# Tuning an antibody against diadenosine hexaphosphate hydrolase

The target was diadenosine hexaphosphate hydrolase from Pseudovibrio: MTLGVRVAAFDSENRVLLVRHQYLTGWYLPGGGVDAGETLAEAARRELYEETGYGCNLDLVLLSMYFNRMGTGRDHVGLFKAVLTGQDADWRRPVMEIAELQLFAMDALPEGLSPATQRRLHEIADNRAPQPYW

The starting antibody Fv, numbered sequentially along each chain: VH: EVQLVQSGAEVKKPGSSVKVSCKASGGSSRKIFISWVRQAPGQGLEWMGVIVPRHGITNYAQKFQGRVTITADESTSTAYMELSSLRSEDTAVYYCARGLLDTGELDYWGQGTLVTVSS VL: NFMLTQPHSVSESPGKTVTISCTRSSGSISSNYVQWYQQRPGSAPTTVIYENNKRPSGVPDRFSGSIDSSSNSASLTISGLKTEDEADYYCQSPVNSSFAIVFGGGTKLTVL

Predicted starting complex, target first:
């Protein structure tokens, strides 16, 4: 069983922060696994910072939990919505993990969004009820 | 303080296999990989392969593809490298090294394990 | 993947400056970080330069690293040479997308 988090993090201009990983094709929401001894929200804020250098509000919102069929059959993802507070000027991109990061306007999302990222951003943009699958 | 401790020296016959262990202690294993690097007597450093436990990834140098297997056991913080079909040319010191995903630097190295293959 | 090429040996007198080159065969030297390792006989390598030009704690500032895009190479420069600097030196770059590690062939530094 794995437990992961993903963060739909927005700046003051309602642009969403996306990443490209070195080992995956396409654009993804920042995120990763939940470590022992941390809450889902703590993991979400930590992964956001590690992958992008951005901080966010402490009261970020868990939107839903999703079942990920692509894993071991017991893999779950928590999706958070967050407000960006700024990027740490001393942060350095982890070059073996993260190839690129960028803020995108919601009406100008990039080509090559991962299918799950596309589904989650459409749910947020259209205020749709979350589906049960990632 | 990070420390990598390897299993002891081995003497092997051609055609056999060797499995070298590498136990990590201290430090975090969050954004790291474990690489195996060998050095034949009087020769340079030769990369053999990598395991990235966080992402479930292994990758092997083409020269060793099919003969090398790298694994990790999270419960004991130990990585393993197994090299099969040994030849006299495989006589070398085998190192494990911790790498940082942030930079690709191999920042801590094990003490090395001498493997001697003699007919 | 690319190759990294170093001279087989270099020598220089105590107090002088030596530069060890590391030339990349394909793609830009600037695409991936370059690290430098020092290895003394019977010991594992240790980092003297990482991220092209940074020194770990405890490495003297007479060790410096640089990148030259026009020659597609990296360099390790050791000024004020001391006899204790006599060692083998390796450059290294990761292949970011595959997690592979490329080493240069190594350079034996002799301090005469």
């Amino acid at each position: 069983m794995t437990l992961g988090v993903r963060v739909a993090a927005f700046d003051s201009e309602n642009r969403v922060l996306l990443v490209r990983h070195q080992y995956l094709t396409g654009w993804y929401l920042p995120g990763g696994g939940v470590d022992a001894g941390e809450t889902l929200a703590e993991a979400a804020r930590r992964e956001l910072y590690e992958e992008t250098g951005y901080g966010c509000n402490l009261d970020l919102v868990l939107l839903s939990m999703y079942f990920n069929r692509m894993g071991t059959g017991r893999d779950h993802v928590g999706l958070f919505k967050a407000v960006l507070t700024g990027q740490d000027a001393d942060w350095r991109r982890p070059v073996m993990e993260i190839a690129e990061l960028q803020l995108f306007a919601m009406d100008a999302l990039p080509e090559g969004l991962s299918p799950a990222t596309q589904r989650r951003l459409h749910e947020i943009a259209d205020n749709r009820a979350p589906q049960p699958y990632w | 303080e990070v420390q990598l401790v390897q299993s002891g020296a081995e003497v092997k016959k051609p055609g056999s296999s060797v499995k070298v262990s590498c136990k990590a202690s201290g430090g975090s294993s969050r954004k790291i990989f474990i690489s195996w690097v060998r050095q034949a007597p009087g020769q340079g450093l030769e990369w053999m392969g990598v395991i990235v436990p966080r992402h479930g990834i292994t990758n092997y140098a083409q020269k060793f593809q099919g003969r090398v297997t790298i694994t990790a056991d999270e419960s004991t913080s130990t990585a393993y490298m197994e090299l099969s079909s040994l030849r006299s040319e495989d006589t070398a010191v085998y190192y494990c090294a911790r790498g940082l995903l942030d930079t690709g630097e191999l920042d801590y190295w094990g003490q090395g394990t001498l493997v001697t293959v003699s007919s | 993947n690319f190759m990294l090429t170093q001279p087989h040996s270099v020598s220089e007198s105590p107090g002088k400056t030596v530069t060890i080159s590391c030339t990349r065969s394909s793609g830009s030297i600037s695409s991936n970080y370059v690290q430098w390792y020092q290895q003394r006989p019977g010991s594992a390598p240790t980092t003297v330069i990482y991220e092209n030009n940074k020194r770990p704690s405890g490495v003297p500032d007479r060790f410096s690293g640089s990148i030259d895009s026009s020659s597609n190479s990296a360099s390790l420069t050791i000024s004020g040479l001391k006899t204790e600097d006599e060692a083998d030196y390796y450059c290294q770059s990761p292949v970011n997308s595959s997690f592979a590690i490329v080493f240069g062939g190594g350079t034996k530094l002799t301090v005469l």

All structures and binding effects here came from predicting complexes and scoring their interfaces, with nothing measured.

## CDR-L1 and CDR-H3 along the target's R92–E97 loop

The first mutant carried light-chain N32T, at a CDR-L1 asparagine with no consistent target contact. Predicted affinity rose, and the mutation was kept. The threonine only grazed target V95, but neighboring light-chain Y33 gained packing against target R92 and a hydrogen bond to the R93 backbone, while heavy-chain I57 lost its packing against target Y23. The benefit may have come from positioning the neighbor.

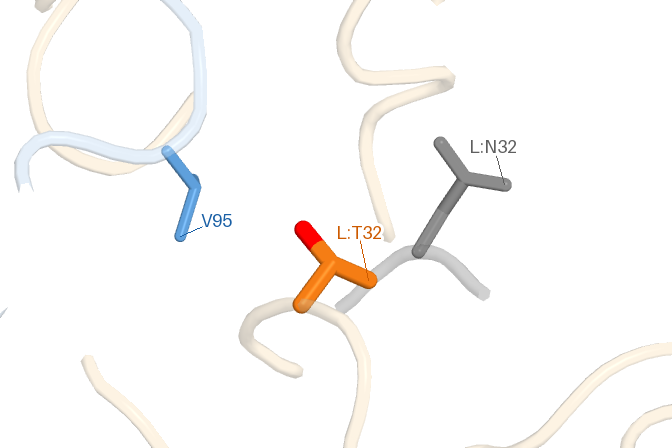
Light-chain N32T beside target V95, with the old side chain in gray, the new one in orange and the target in blue. Only one of the repeated predictions is pictured each time, with dashes for its possible hydrogen bonds; only those that persist from model to model count as bonds in the text.

Heavy-chain G104L replaced a CDR-H3 glycine that lay just within reach of target M96. Predicted affinity fell sharply, and the glycine stayed. The antibody could no longer be placed reliably on the target, perhaps because there was no room for leucine.

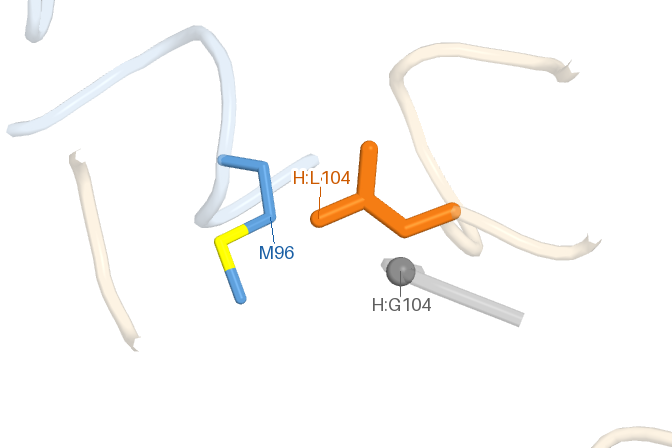
Heavy-chain G104L beside target M96.

Next door, heavy-chain T103S trimmed a methyl group from a threonine that brushed target V95 and M96. This mutant was superior by the score and became the best design so far. Serine made the same faint contacts, so they did not explain the gain.

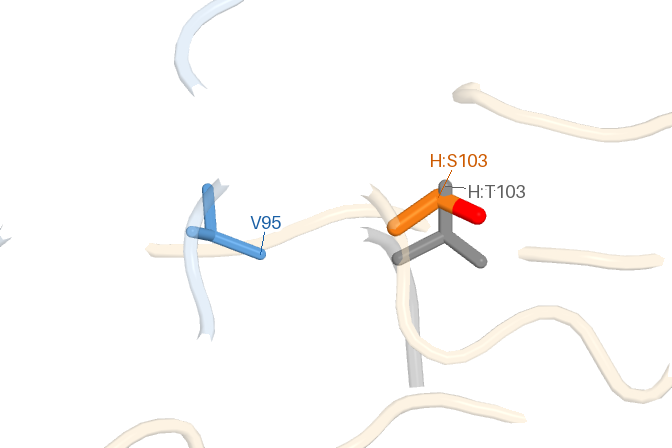
Heavy-chain T103S beside target V95.

Heavy-chain L101F changed a CDR-H3 leucine that rested against target M96 and E97 and shared a backbone hydrogen bond with M96. Predicted affinity hardly moved, so leucine was retained. Phenylalanine preserved those contacts and also reached target Y23. Elsewhere, polar contacts formed with target Y23 and R92, while heavy-chain D102 lost its packing against target P94. The gains and losses may have canceled.

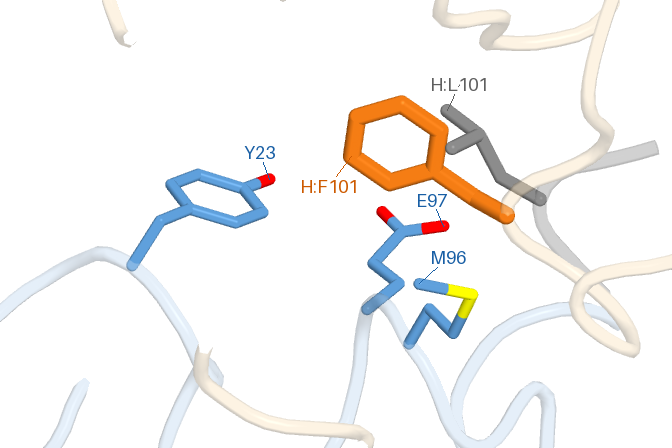
Heavy-chain L101F with target Y23, M96 and E97.

In CDR-L1, light-chain Y33K replaced the tyrosine that lay against target R92 and V95 and hydrogen-bonded to the R93 backbone. The change was computed to be highly unfavorable and was dropped. No dependable binding geometry emerged, suggesting that a flexible lysine could not supply the support of the flat ring.

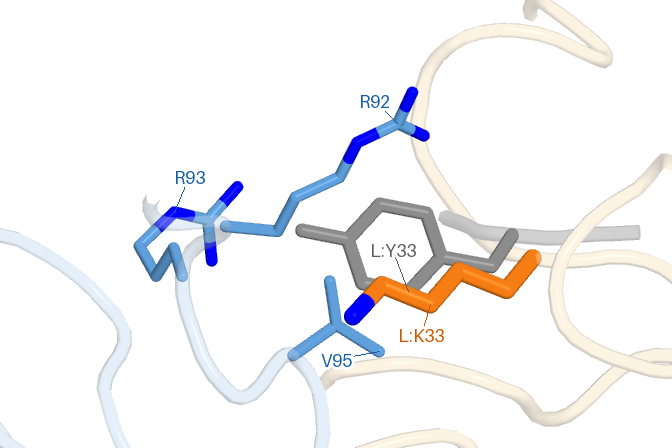
Light-chain Y33K with target R92, R93 and V95.

Heavy-chain G104D put an acidic side chain on the glycine near target M96. It was predicted to weaken binding greatly and was set aside. The aspartate only skimmed target P94, V95 and M96, and the antibody shifted. Packing against target Y23 increased, but CDR-H3 lost its backbone hydrogen bonds to V95 and M96, and heavy-chain D102 left target P94 and approached the similarly charged target E50. The added side chain probably pushed the paired backbones apart.

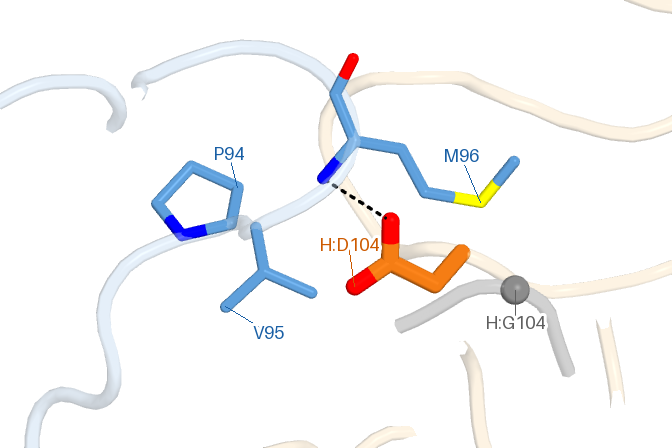
Heavy-chain G104D with target P94, V95 and M96.

Heavy-chain D102K reversed the charge of the CDR-H3 aspartate that sat against target P94 and hydrogen-bonded to V95, backbone to backbone. Predicted affinity rose substantially, making this the best design so far. Lysine kept those contacts, packed against target R92 and hydrogen-bonded to its backbone. In CDR-H1, heavy-chain R30 gained salt bridges to target E47 and E50, though it also neared the positive R46. Lysine's length probably helped, letting its amine reach a backbone carbonyl even on a positively charged residue.

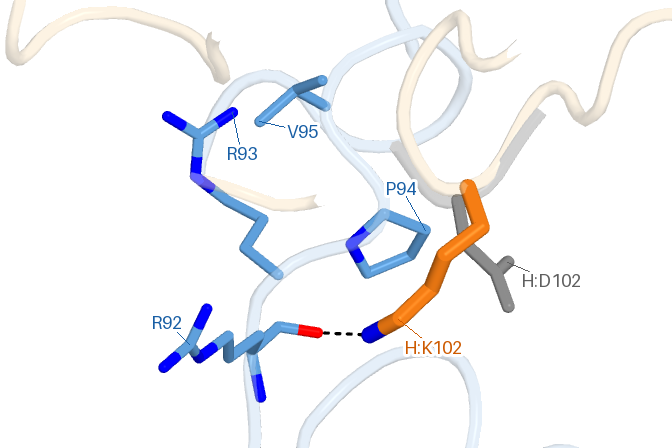
Heavy-chain D102K with target R92, R93, P94 and V95.

Heavy-chain L101Y exchanged the leucine lying against target M96 and E97 for tyrosine. The mutant was inferior by the score and was not kept. The backbone hydrogen bond and the E97 contact survived, but packing against M96 disappeared. Since phenylalanine had preserved that packing in an earlier background, the added hydroxyl was a likelier cause than the ring.

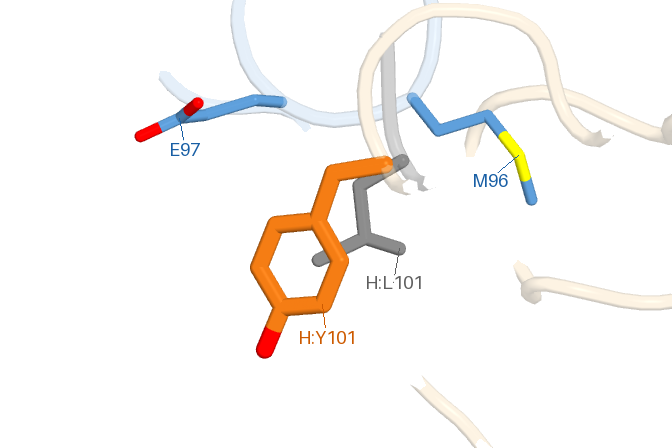
Heavy-chain L101Y with target M96 and E97.

## The light-chain rim

Light-chain S97E added a negative charge in CDR-L3, where serine made only glancing contact with target Q22. The effect was computed to be neutral, and serine stayed. Glutamate touched Q22 just as lightly and apparently found no partner for its charge.

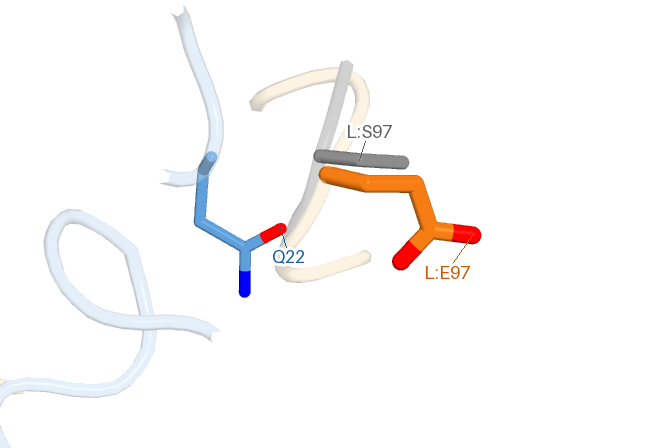
Light-chain S97E beside target Q22.

Light-chain S31D placed an acid in CDR-L1, at a serine on the fringe of target R93 and V95. With predicted affinity essentially unchanged, it was not adopted. Aspartate remained on that fringe, presumably too far from R93 to form a salt bridge.

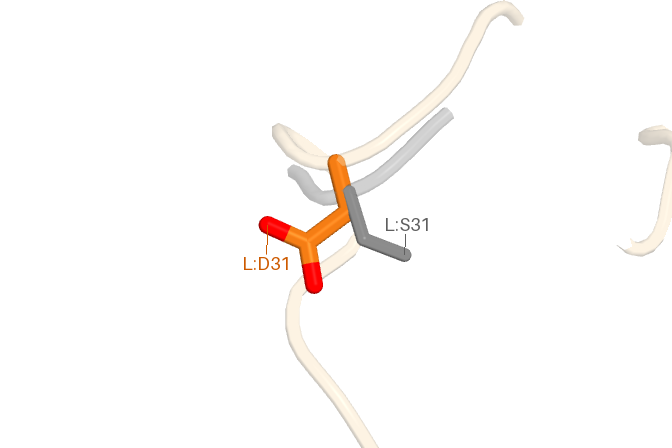
Light-chain S31D, with no target residue close enough to be drawn.

## CDR-H3 beside target M96 and R92

Heavy-chain G104I introduced a branched, hydrophobic side chain at the glycine bordering target M96. By the score it was far inferior to the best design so far, and it was discarded. The predicted complex was too uncertain to assign contacts, though crowding was again a plausible cause.

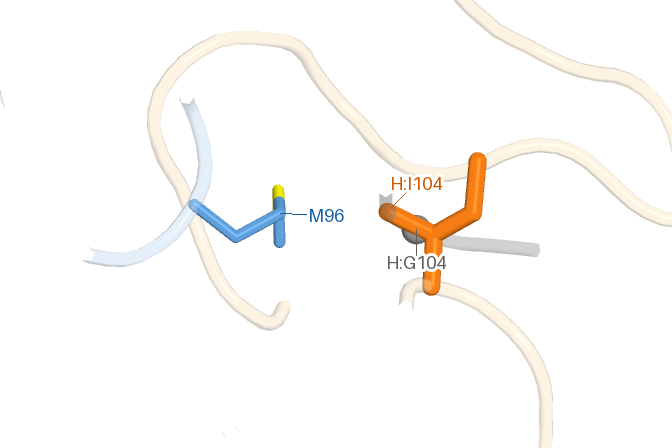
Heavy-chain G104I beside target M96.

Heavy-chain G104L was then retried at the same spot by target M96, now with heavy-chain K102 present. Once more it was predicted to weaken binding severely, and no reliable arrangement emerged. Glycine stayed. With both hydrophobic and acidic replacements faring poorly, the position seemed to need glycine's small size or backbone flexibility.

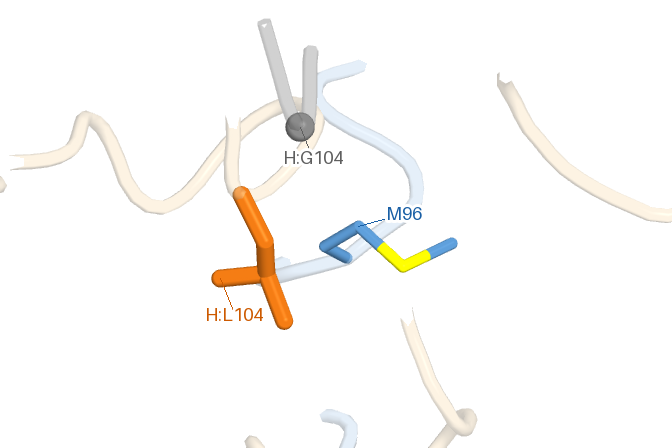
Heavy-chain G104L shown with target M96.

Heavy-chain K102V swapped the lysine that engaged target R92, P94 and V95 for a short, branched residue. Predicted affinity fell steeply, so lysine remained. Valine held on to P94 and the V95 backbone but lost R92, and light-chain E51 and N53 in CDR-L2 also lost hydrogen bonds to that arginine. Neither valine nor aspartate engaged R92, which supported the idea that lysine's reach mattered.

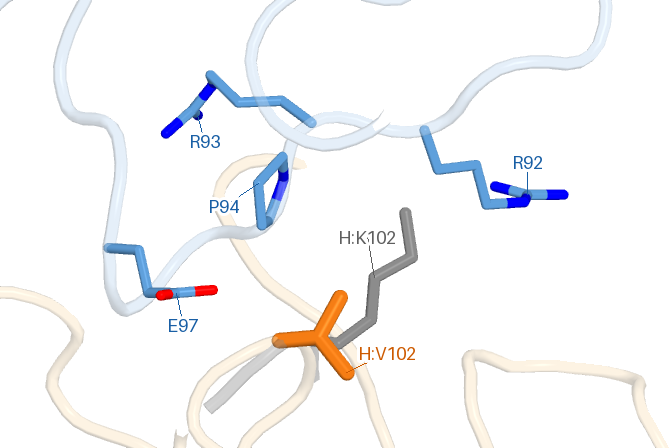
Heavy-chain K102V with target R92, R93, P94 and E97.

## Ring side chains in CDR-L1 and CDR-H2

Light-chain Y33R revisited the tyrosine that contacted target R92, V95 and the R93 backbone. It came out about level by the score, and tyrosine was retained. Arginine kept the R93 hydrogen bond and V95 packing, although target R92 lost its packing with this position and heavy-chain K102, along with its salt bridge to light-chain E51. Positive charge alone was therefore unlikely to explain the Y33K result. Arginine's flat guanidinium group may have mimicked the ring in a way lysine could not.

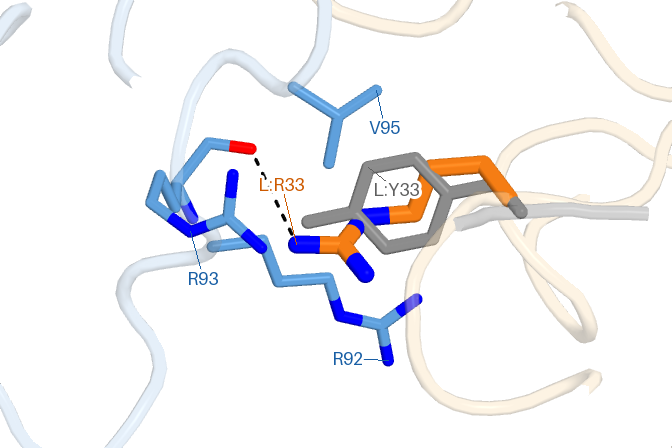
Light-chain Y33R with target R92, R93 and V95.

Heavy-chain H55M altered a CDR-H2 histidine that leaned on target Y23. It was predicted to neither strengthen nor weaken binding appreciably, and histidine stayed. Methionine also packed against Y23, suggesting that this contact did not require a ring. Heavy-chain R30 lost its salt bridges to target E47 and E50, a cost possibly offset by moving away from target R46.

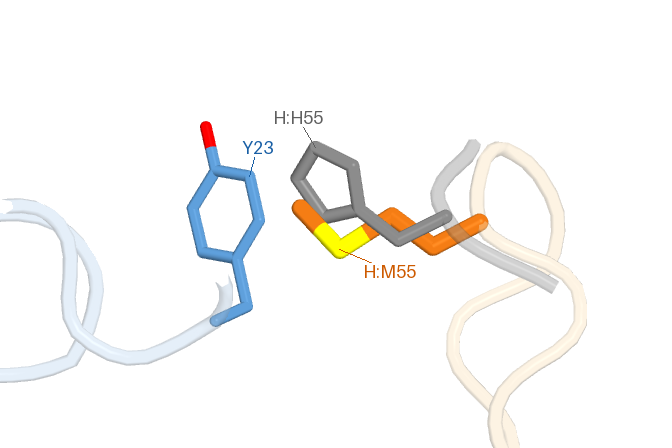
Heavy-chain H55M beside target Y23.

## The interface as a whole

The best design overall combined light-chain N32T + heavy-chain T103S + heavy-chain D102K. It was far superior to the start by the score, and its interface was predicted with confidence.

Its sequence: VH: EVQLVQSGAEVKKPGSSVKVSCKASGGSSRKIFISWVRQAPGQGLEWMGVIVPRHGITNYAQKFQGRVTITADESTSTAYMELSSLRSEDTAVYYCARGLLKSGELDYWGQGTLVTVSS VL: NFMLTQPHSVSESPGKTVTISCTRSSGSISSTYVQWYQQRPGSAPTTVIYENNKRPSGVPDRFSGSIDSSSNSASLTISGLKTEDEADYYCQSPVNSSFAIVFGGGTKLTVL

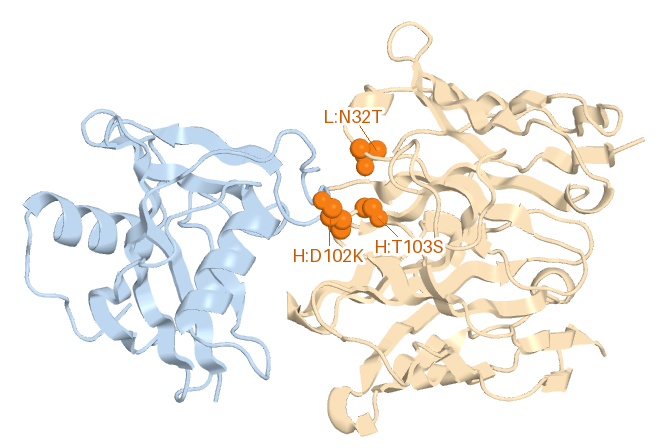
The whole final complex, with the target in pale blue, the antibody in pale orange and the side chains that differ from the start as orange spheres.

The predictions favored a binder built around the target's R92–E97 loop. Heavy-chain positions 101 and 102 paired with the backbone of target M96 and V95. Position 101 suited a nonpolar leucine or phenylalanine, which joined heavy-chain F33 and light-chain P94 and F99 around target M96. Position 102 did best with a long lysine reaching target R92, followed by small residues: serine at 103 and glycine at 104.

On the light chain, the predictions favored threonine at 32 and a flat hydrogen-bond donor, tyrosine or arginine, at 33. Beyond the target loop, heavy-chain position 55 accepted histidine or methionine against target Y23. Heavy-chain R30 and K31 met the acidic patch around target E47 and E50, though neither was tested by mutation.

The changes computed to be unfavorable, and so worth avoiding, were a side chain at heavy-chain 104, a short residue at heavy-chain 102, tyrosine at heavy-chain 101 and lysine at light-chain 33. Extra negative charge on the light-chain rim brought no predicted benefit.